We began with a helical minibinder of 67 residues, set against an HxlR-type helix-turn-helix protein from Paenibacillus.

The target sequence was: MISEGKHNLRNARDDEQSDGAALAKPGALRQPLPIGTPPICSVLDILGSKWTFLVIALLAEGPKRFNQLHRDAAVIRTQSLTNALRHLEQSGIVNRTVFPTVPATVEYALTEKGADFLTALAEMERWAERWRPGSLAAQSL

The starting design was: SNLSDEDILGIYAMILSAAFVAGLKRARSPEQRRRAIRLFREYVKKMAEAPPEQLPDLLEEFFRRLQ

Folding the sequences together gives this model.
Amino acid sequence: MISEGKHNLRNARDDEQSDGAALAKPGALRQPLPIGTPPICSVLDILGSKWTFLVIALLAEGPKRFNQLHRDAAVIRTQSLTNALRHLEQSGIVNRTVFPTVPATVEYALTEKGADFLTALAEMERWAERWRPGSLAAQSL
Amino acid sequence: SNLSDEDILGIYAMILSAAFVAGLKRARSPEQRRRAIRLFREYVKKMAEAPPEQLPDLLEEFFRRLQ
Repeated sequence: MISEGKHNLRNARDDEQSDGAALAKPGALRQPLPIGTPPICSVLDILGSKWTFLVIALLAEGPKRFNQLHRDAAVIRTQSLTNALRHLEQSGIVNRTVFPTVPATVEYALTEKGADFLTALAEMERWAERWRPGSLAAQSL
Repeated sequence: SNLSDEDILGIYAMILSAAFVAGLKRARSPEQRRRAIRLFREYVKKMAEAPPEQLPDLLEEFFRRLQ
């Protein structure tokens, strides 16, 4: 019997994946960060999750339906993509819109918060560029 | 080993995505933007089809072509 993650190619615990094209799993709720957690930890939560940045990067191109995302993200199994989208939706990075077509059309897009996350990353990129090996700043060390 | 093949693939996909986002920021024209998008999609597909040991070389190719 071949599940969507057949063989050992995707050997992670994908049974935590519970949304999207598959039925949402009851109880697969992401826990909110504790009160008092430094705000930067929300960034680390996004960047530390396996597929979230790839999905964000693909959606930087514009809104996409699930099947478009899955084709463009060929490295991701269906369950992993579903869970990444759920994580990003729960974090407010991605919005899911259902259009009243027949059959219903579902689109994913970056929210304002998600698009602004890319802007925050641009500032981090400027820092990295400033300190690259051989730069003026790195030479003053 | 504590890292599965999927974990390794995820790390390289994250690096590819970061380079792509940086490339989009550097794009100065709609044509440069479209080129970055085409290359990104091409290399996501190549990574999906490649064994783990090829992933570093694919990433280096992507960096070179994205320039």

Every structure here came from a model, and every effect on binding was computed rather than measured.

The binder lay on the target with its first two helices. At one end of helix 1, its E6 and D7 formed salt bridges with target R77 and K50, respectively. Farther along, binder L9, M14, F20 and V21 covered a hydrophobic stretch that included target W51, F53 and A57. From helix 2, F40 nestled against target L54, A57 and L58, R41 paired with target E61 and D72, and V44 and A48 met the target loop from A73 to V75.

## Step 1: F63R

For binding to the target, F63R was predicted to be beneficial. The phenylalanine, on binder helix 3, had made no lasting contact, whereas arginine formed salt bridges with target E125 and E129. Packing shifted too, with helix 1 gaining contact around target A122 and E125 while some contacts with W51, F53 and V75 lapsed. A positive charge suits that acidic patch, but removing the phenylalanine could also have been what helped. This variant became the parent sequence, the best so far and the basis for the next mutation.

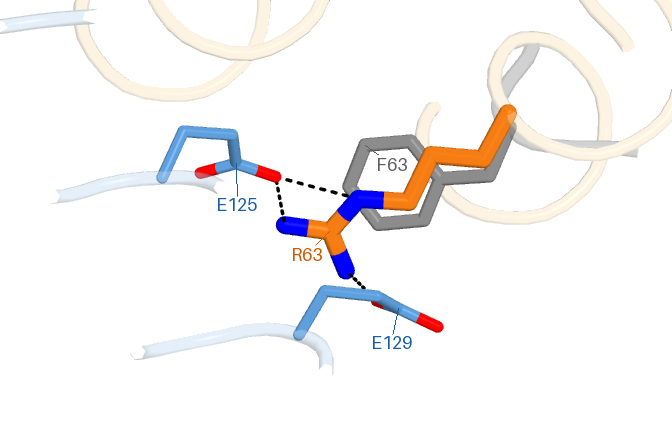
F63R beside target E125 and E129, with the old binder laid onto the new pose, the old side chain in gray, the new one in orange and target residues in blue. Each close-up shows one of several predicted models, with close polar atoms joined by dashes; some don't hold up in repeat predictions, and the text doesn't count them.

## Step 2: R33W

Next to the parent sequence, the R33W variant was predicted to bind worse. On binder helix 2, R33 had donated a hydrogen bond to the backbone of target A60. Tryptophan leaned against target E61 instead, and a bulky ring beside an acid was probably a poor exchange. R33 stayed.

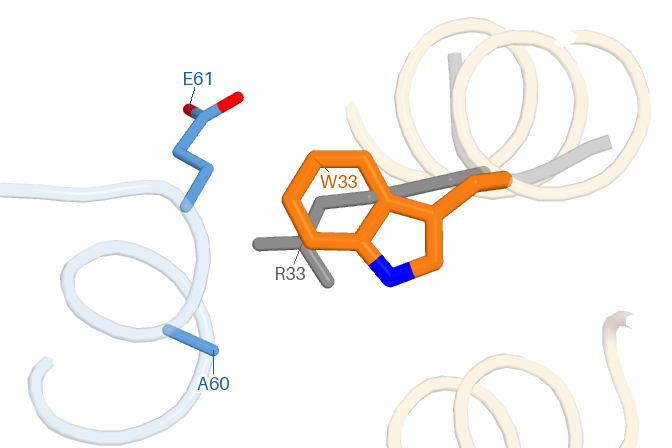
R33W with target A60 and E61.

## Step 3: K25E

The binder bearing K25E was expected to stick about as well as the parent sequence. This helix 1 lysine had hydrogen-bonded to target T119 and rested on A122. Glutamate kept only the A122 contact, and binder A19 slipped off target E125. Apparently neither the hydrogen bond nor the positive charge was essential. The mutation was not kept at this step.

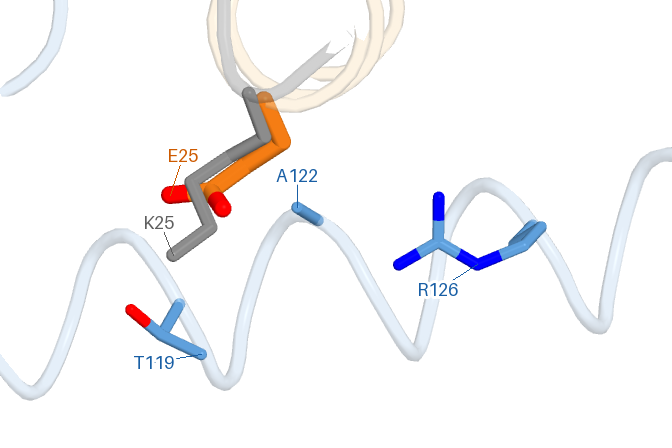
K25E with target T119, A122 and R126.

## Step 4: A18N and A48L

In the model, the variant with A18N and A48L engaged the target far less strongly than the parent sequence did. Binder A18, on helix 1, had just grazed target E125, and A48, on helix 2, had sat against target V75. The variant could not be placed reliably, so there were no new contacts to interpret. Crowding by either larger side chain was possible, and both were dropped.

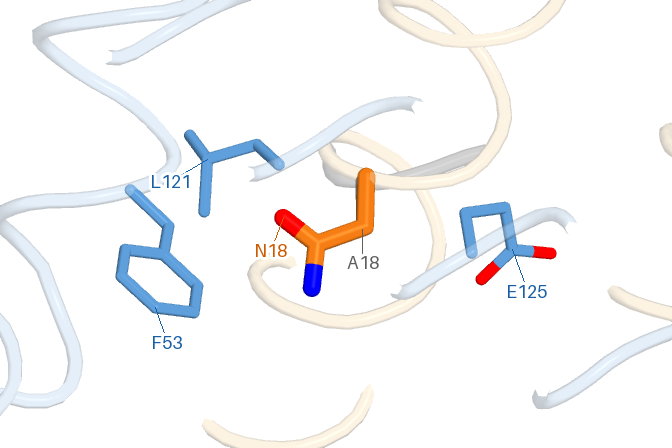
A18N with target F53, L121 and E125.

## Step 5: M14I

Assessed for binding, the M14I variant was computed to be weaker than the parent sequence. Both residues touched target F53 from helix 1, and binder E6 even regained its contact with target W51, so the contacts did not explain the decline. Perhaps flexible methionine fitted the aromatic ring better than branched isoleucine could. M14 remained.

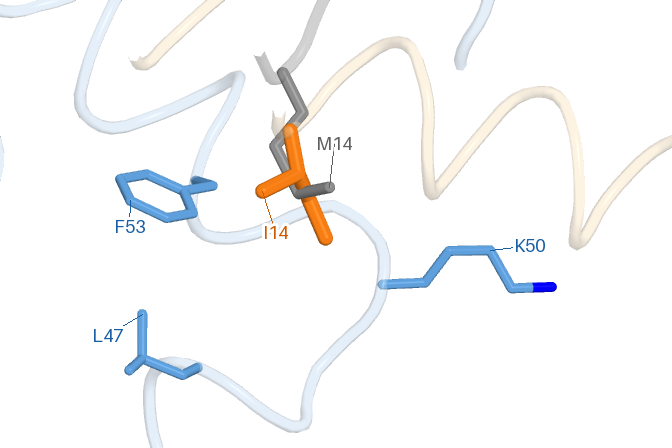
M14I with target L47, K50 and F53.

## Step 6: I37A

With I37A, predicted affinity rose above that of the parent sequence. Alanine, on binder helix 2, still touched target E61 as isoleucine had. The gain came even though binder R33 lost its hydrogen bond to target A60 and binder R41 lost its salt bridge to target D72. One reading is that a smaller nonpolar group sat more comfortably beside the charged glutamate. I37A joined the parent sequence.

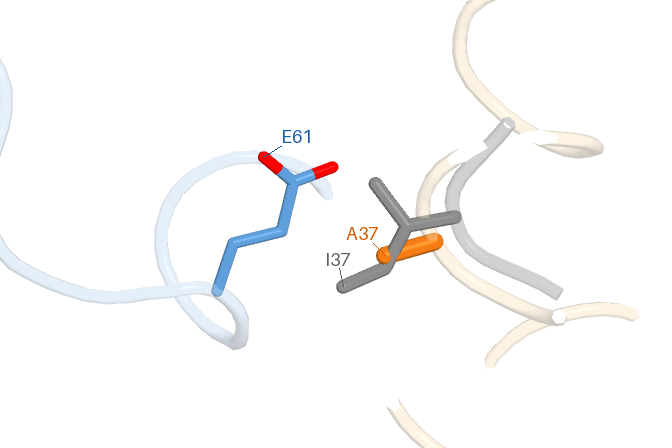
I37A with target E61.

## Step 7: D7F and A22Q

Together, D7F and A22Q were predicted to be highly detrimental to binding. Both lay on binder helix 1. D7 had formed a salt bridge with target K50, and phenylalanine found no stable partner in its place. Glutamine at 22 kept alanine's contact with target E125 and also reached R126. The lost charge pair was a plausible cause, as was extra bulk at 22, but the two could not be separated. Neither mutation was kept.

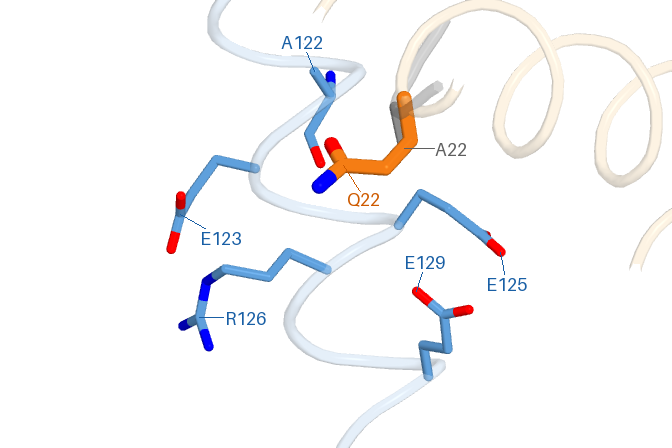
A22Q with target A122, E123, E125, R126 and E129.

## Step 8: G10A

Compared with the parent sequence, the G10A variant bound better in the model. Glycine, on binder helix 1, had only skimmed target K50 and W51, while alanine settled against both. Its methyl group probably filled a small gap, and alanine also favors a helix more than glycine does. G10A was carried forward.

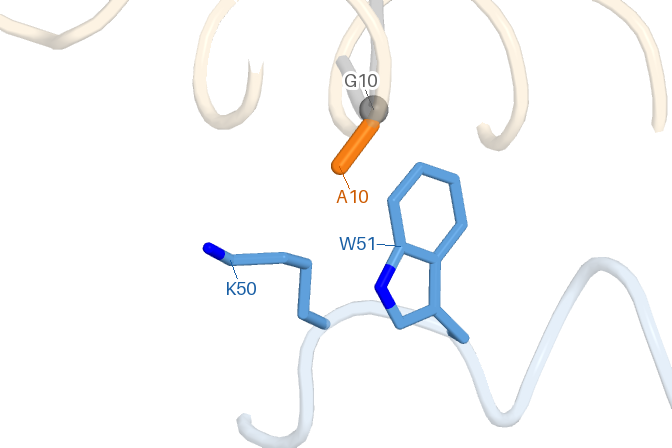
G10A with target K50 and W51.

## Step 9: A18K and A19V

The binder carrying A18K and A19V was predicted to stick far worse than the parent sequence. On helix 1, lysine at 18 touched target F53 and E125, as alanine by then did, and position 19 still only brushed E125. Binder E6 lost its hold on target W51. Such modest changes hardly explained so large a drop. Confining a charge beside F53 may have been costly, or valine may have suited the helix poorly. Both alanines stayed.

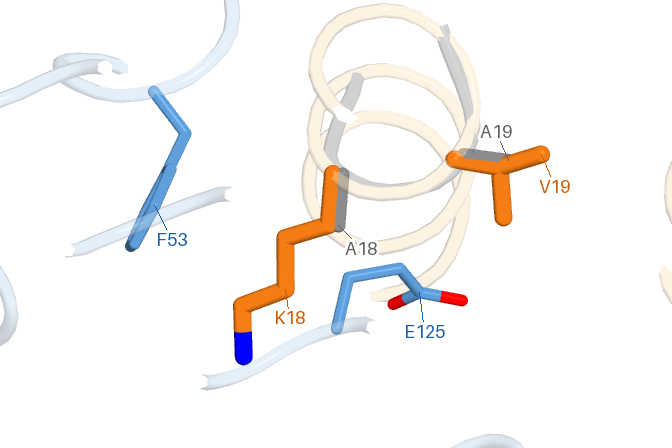
A18K and A19V with target F53 and E125.

## Step 10: R63N

The R63N variant was computed to engage the target about as strongly as the parent sequence did. The helix 3 arginine had been paired with target E125, whereas asparagine made no persistent contact. Helix 1 also lost some packing against target F53 and A122, while binder R41 gained some against E61. The salt bridge thus seemed dispensable, which suggested that the first step owed something to removing phenylalanine. R63 was retained.

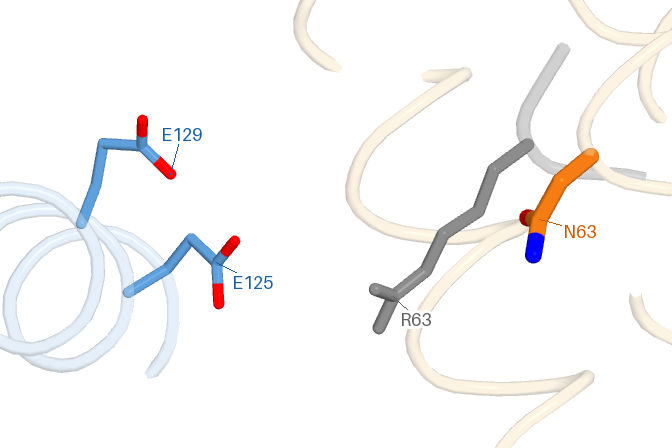
R63N with target E125 and E129.

## Step 11: A18I and M47L

When binding was modelled, the variant with A18I and M47L came out about level with the parent sequence. Isoleucine at binder position 18 kept target F53 and E125 and added L121, while position 47, on helix 2, remained at the fringe of target V75. Binder E6 and V21 lost contact with target W51 and A122, respectively, perhaps offsetting the new packing. Position 18 seemed able to hold a larger nonpolar residue, at least in this pairing. The parent sequence was unchanged.

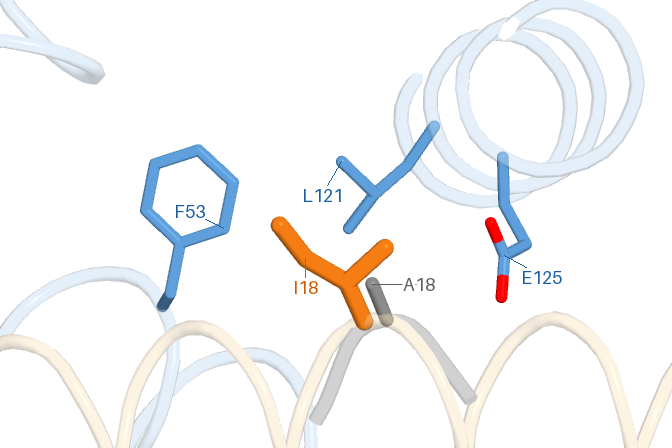
A18I with target F53, L121 and E125.

## Step 12: D57E

The predicted affinity of the D57E variant stayed roughly level with that of the parent sequence. Neither acid made a lasting target contact from this position on binder helix 3, so a slightly longer side chain with the same charge presumably mattered little. D57 stayed.

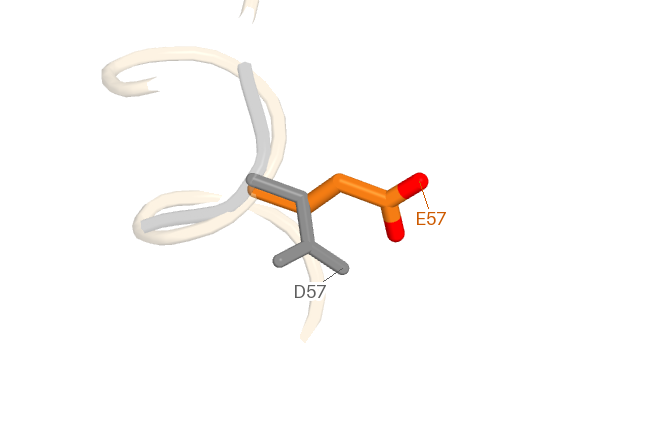
D57E, with no target residue near enough to be drawn.

## Step 13: I15Q and K25E

For binding, the combination of I15Q and K25E was predicted to be beneficial. On binder helix 1, position 15 had no consistent target contact before or after, and position 25 rested on target A122 throughout, so the contacts offered no explanation. K25E alone had been neutral, which hinted at a role for the more polar residue at 15, but that comparison had used an earlier parent sequence. Both mutations were carried forward.

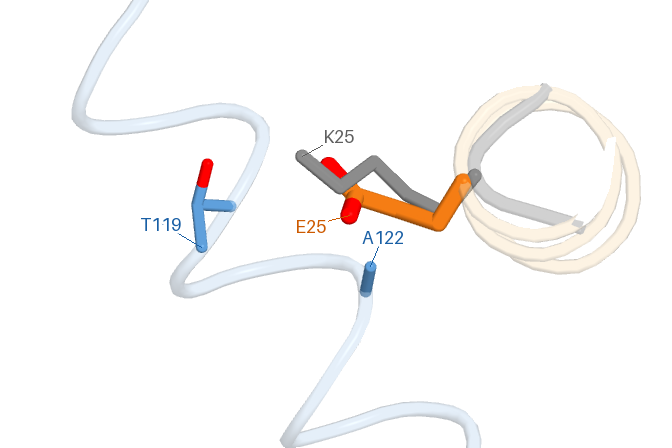
K25E with target T119 and A122.

## Step 14: E6L and A10L

Beside the parent sequence, the variant with E6L and A10L was expected to bind far worse. Binder E6, early in helix 1, had formed salt bridges with target K50 and R77 and leaned on W51. Leucine preserved only the W51 contact. At 10, leucine touched target K50 and W51 as alanine had. Elsewhere, binder D7 lost its bridge to target K50 and V44 left target V75, although A22 gained target A122.

The basic patch had lost its acidic partners, and the larger residue at 10 may also have wedged the surfaces apart. Either could have contributed, and both mutations were dropped.

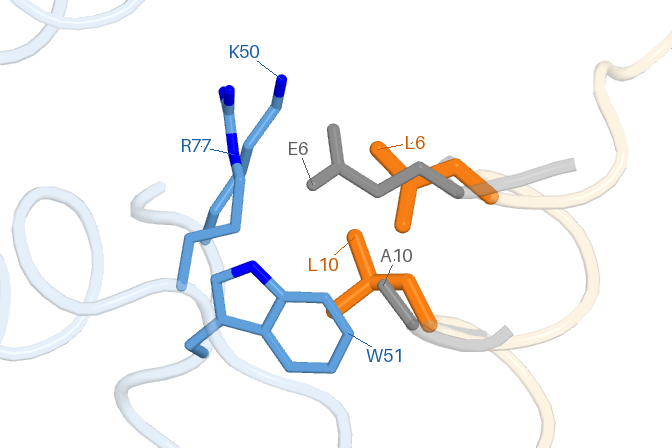
E6L and A10L with target K50, W51 and R77.

## Step 15: D7Q and A19N

The binder bearing D7Q and A19N was predicted to stick less well than the parent sequence. On helix 1, glutamine at 7 gave up the salt bridge to target K50 and found no replacement. Asparagine at 19 hydrogen-bonded to target E125, which alanine had scarcely reached, but binder R63 lost its bridge to that same glutamate. Again a decline accompanied the loss of D7, suggesting that its charge mattered, though it was never changed alone. Neither mutation was kept.

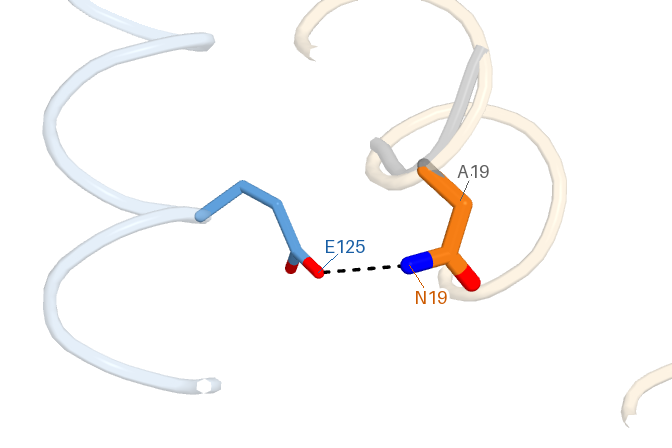
A19N with target E125.

## Step 16: R63K

In the model, the R63K variant engaged the target about as strongly as the parent sequence did. From binder helix 3, arginine had bridged target E125 and E129, while lysine reached only E129. That fitted the earlier tolerance of asparagine here, and R63 remained.

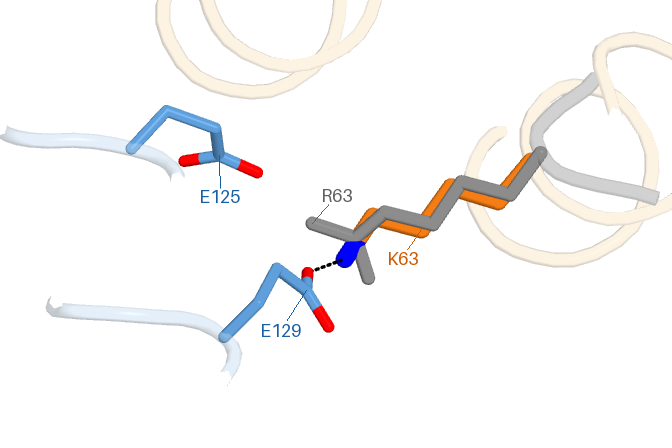
R63K with target E125 and E129.

## The resulting design

The best design overall came from step 13. It carried G10A, I15Q, K25E, I37A and F63R, had a confidently modelled interface, and was predicted to bind far better than the start.

Its sequence was: SNLSDEDILAIYAMQLSAAFVAGLERARSPEQRRRAARLFREYVKKMAEAPPEQLPDLLEEFRRRLQ

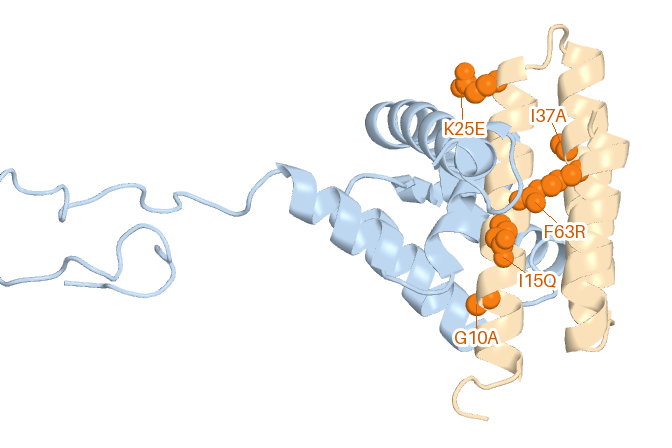
The whole final complex, with the target in pale blue, the binder in pale orange and the side chains that differ from the start as orange spheres.

So what did this target want from a binder? The predictions favored a largely nonpolar face, with binder L9, A10, M14, A18, F20 and V21 lying along target W51, F53, A57 and their neighbors. Binder F40, V44 and A48 extended that face across L54, L58 and the V75 loop, though several of these positions were never varied. Alanine was preferred to glycine at 10 and to isoleucine at 37, and methionine to isoleucine at 14.

Around that face, the predictions favored keeping acids at binder positions 6 and 7, opposite target K50 and R77. At 63 they favored a polar residue, with arginine, lysine and asparagine faring similarly. Glutamine at 15 and glutamate at 25 were favored as a pair.

They argued against tryptophan at binder position 33. With less certainty, because the mutations came in pairs, they also argued against removing the acids at 6 and 7, putting a polar or charged residue at 18, and going larger than alanine at 10, 19, 22 or 48.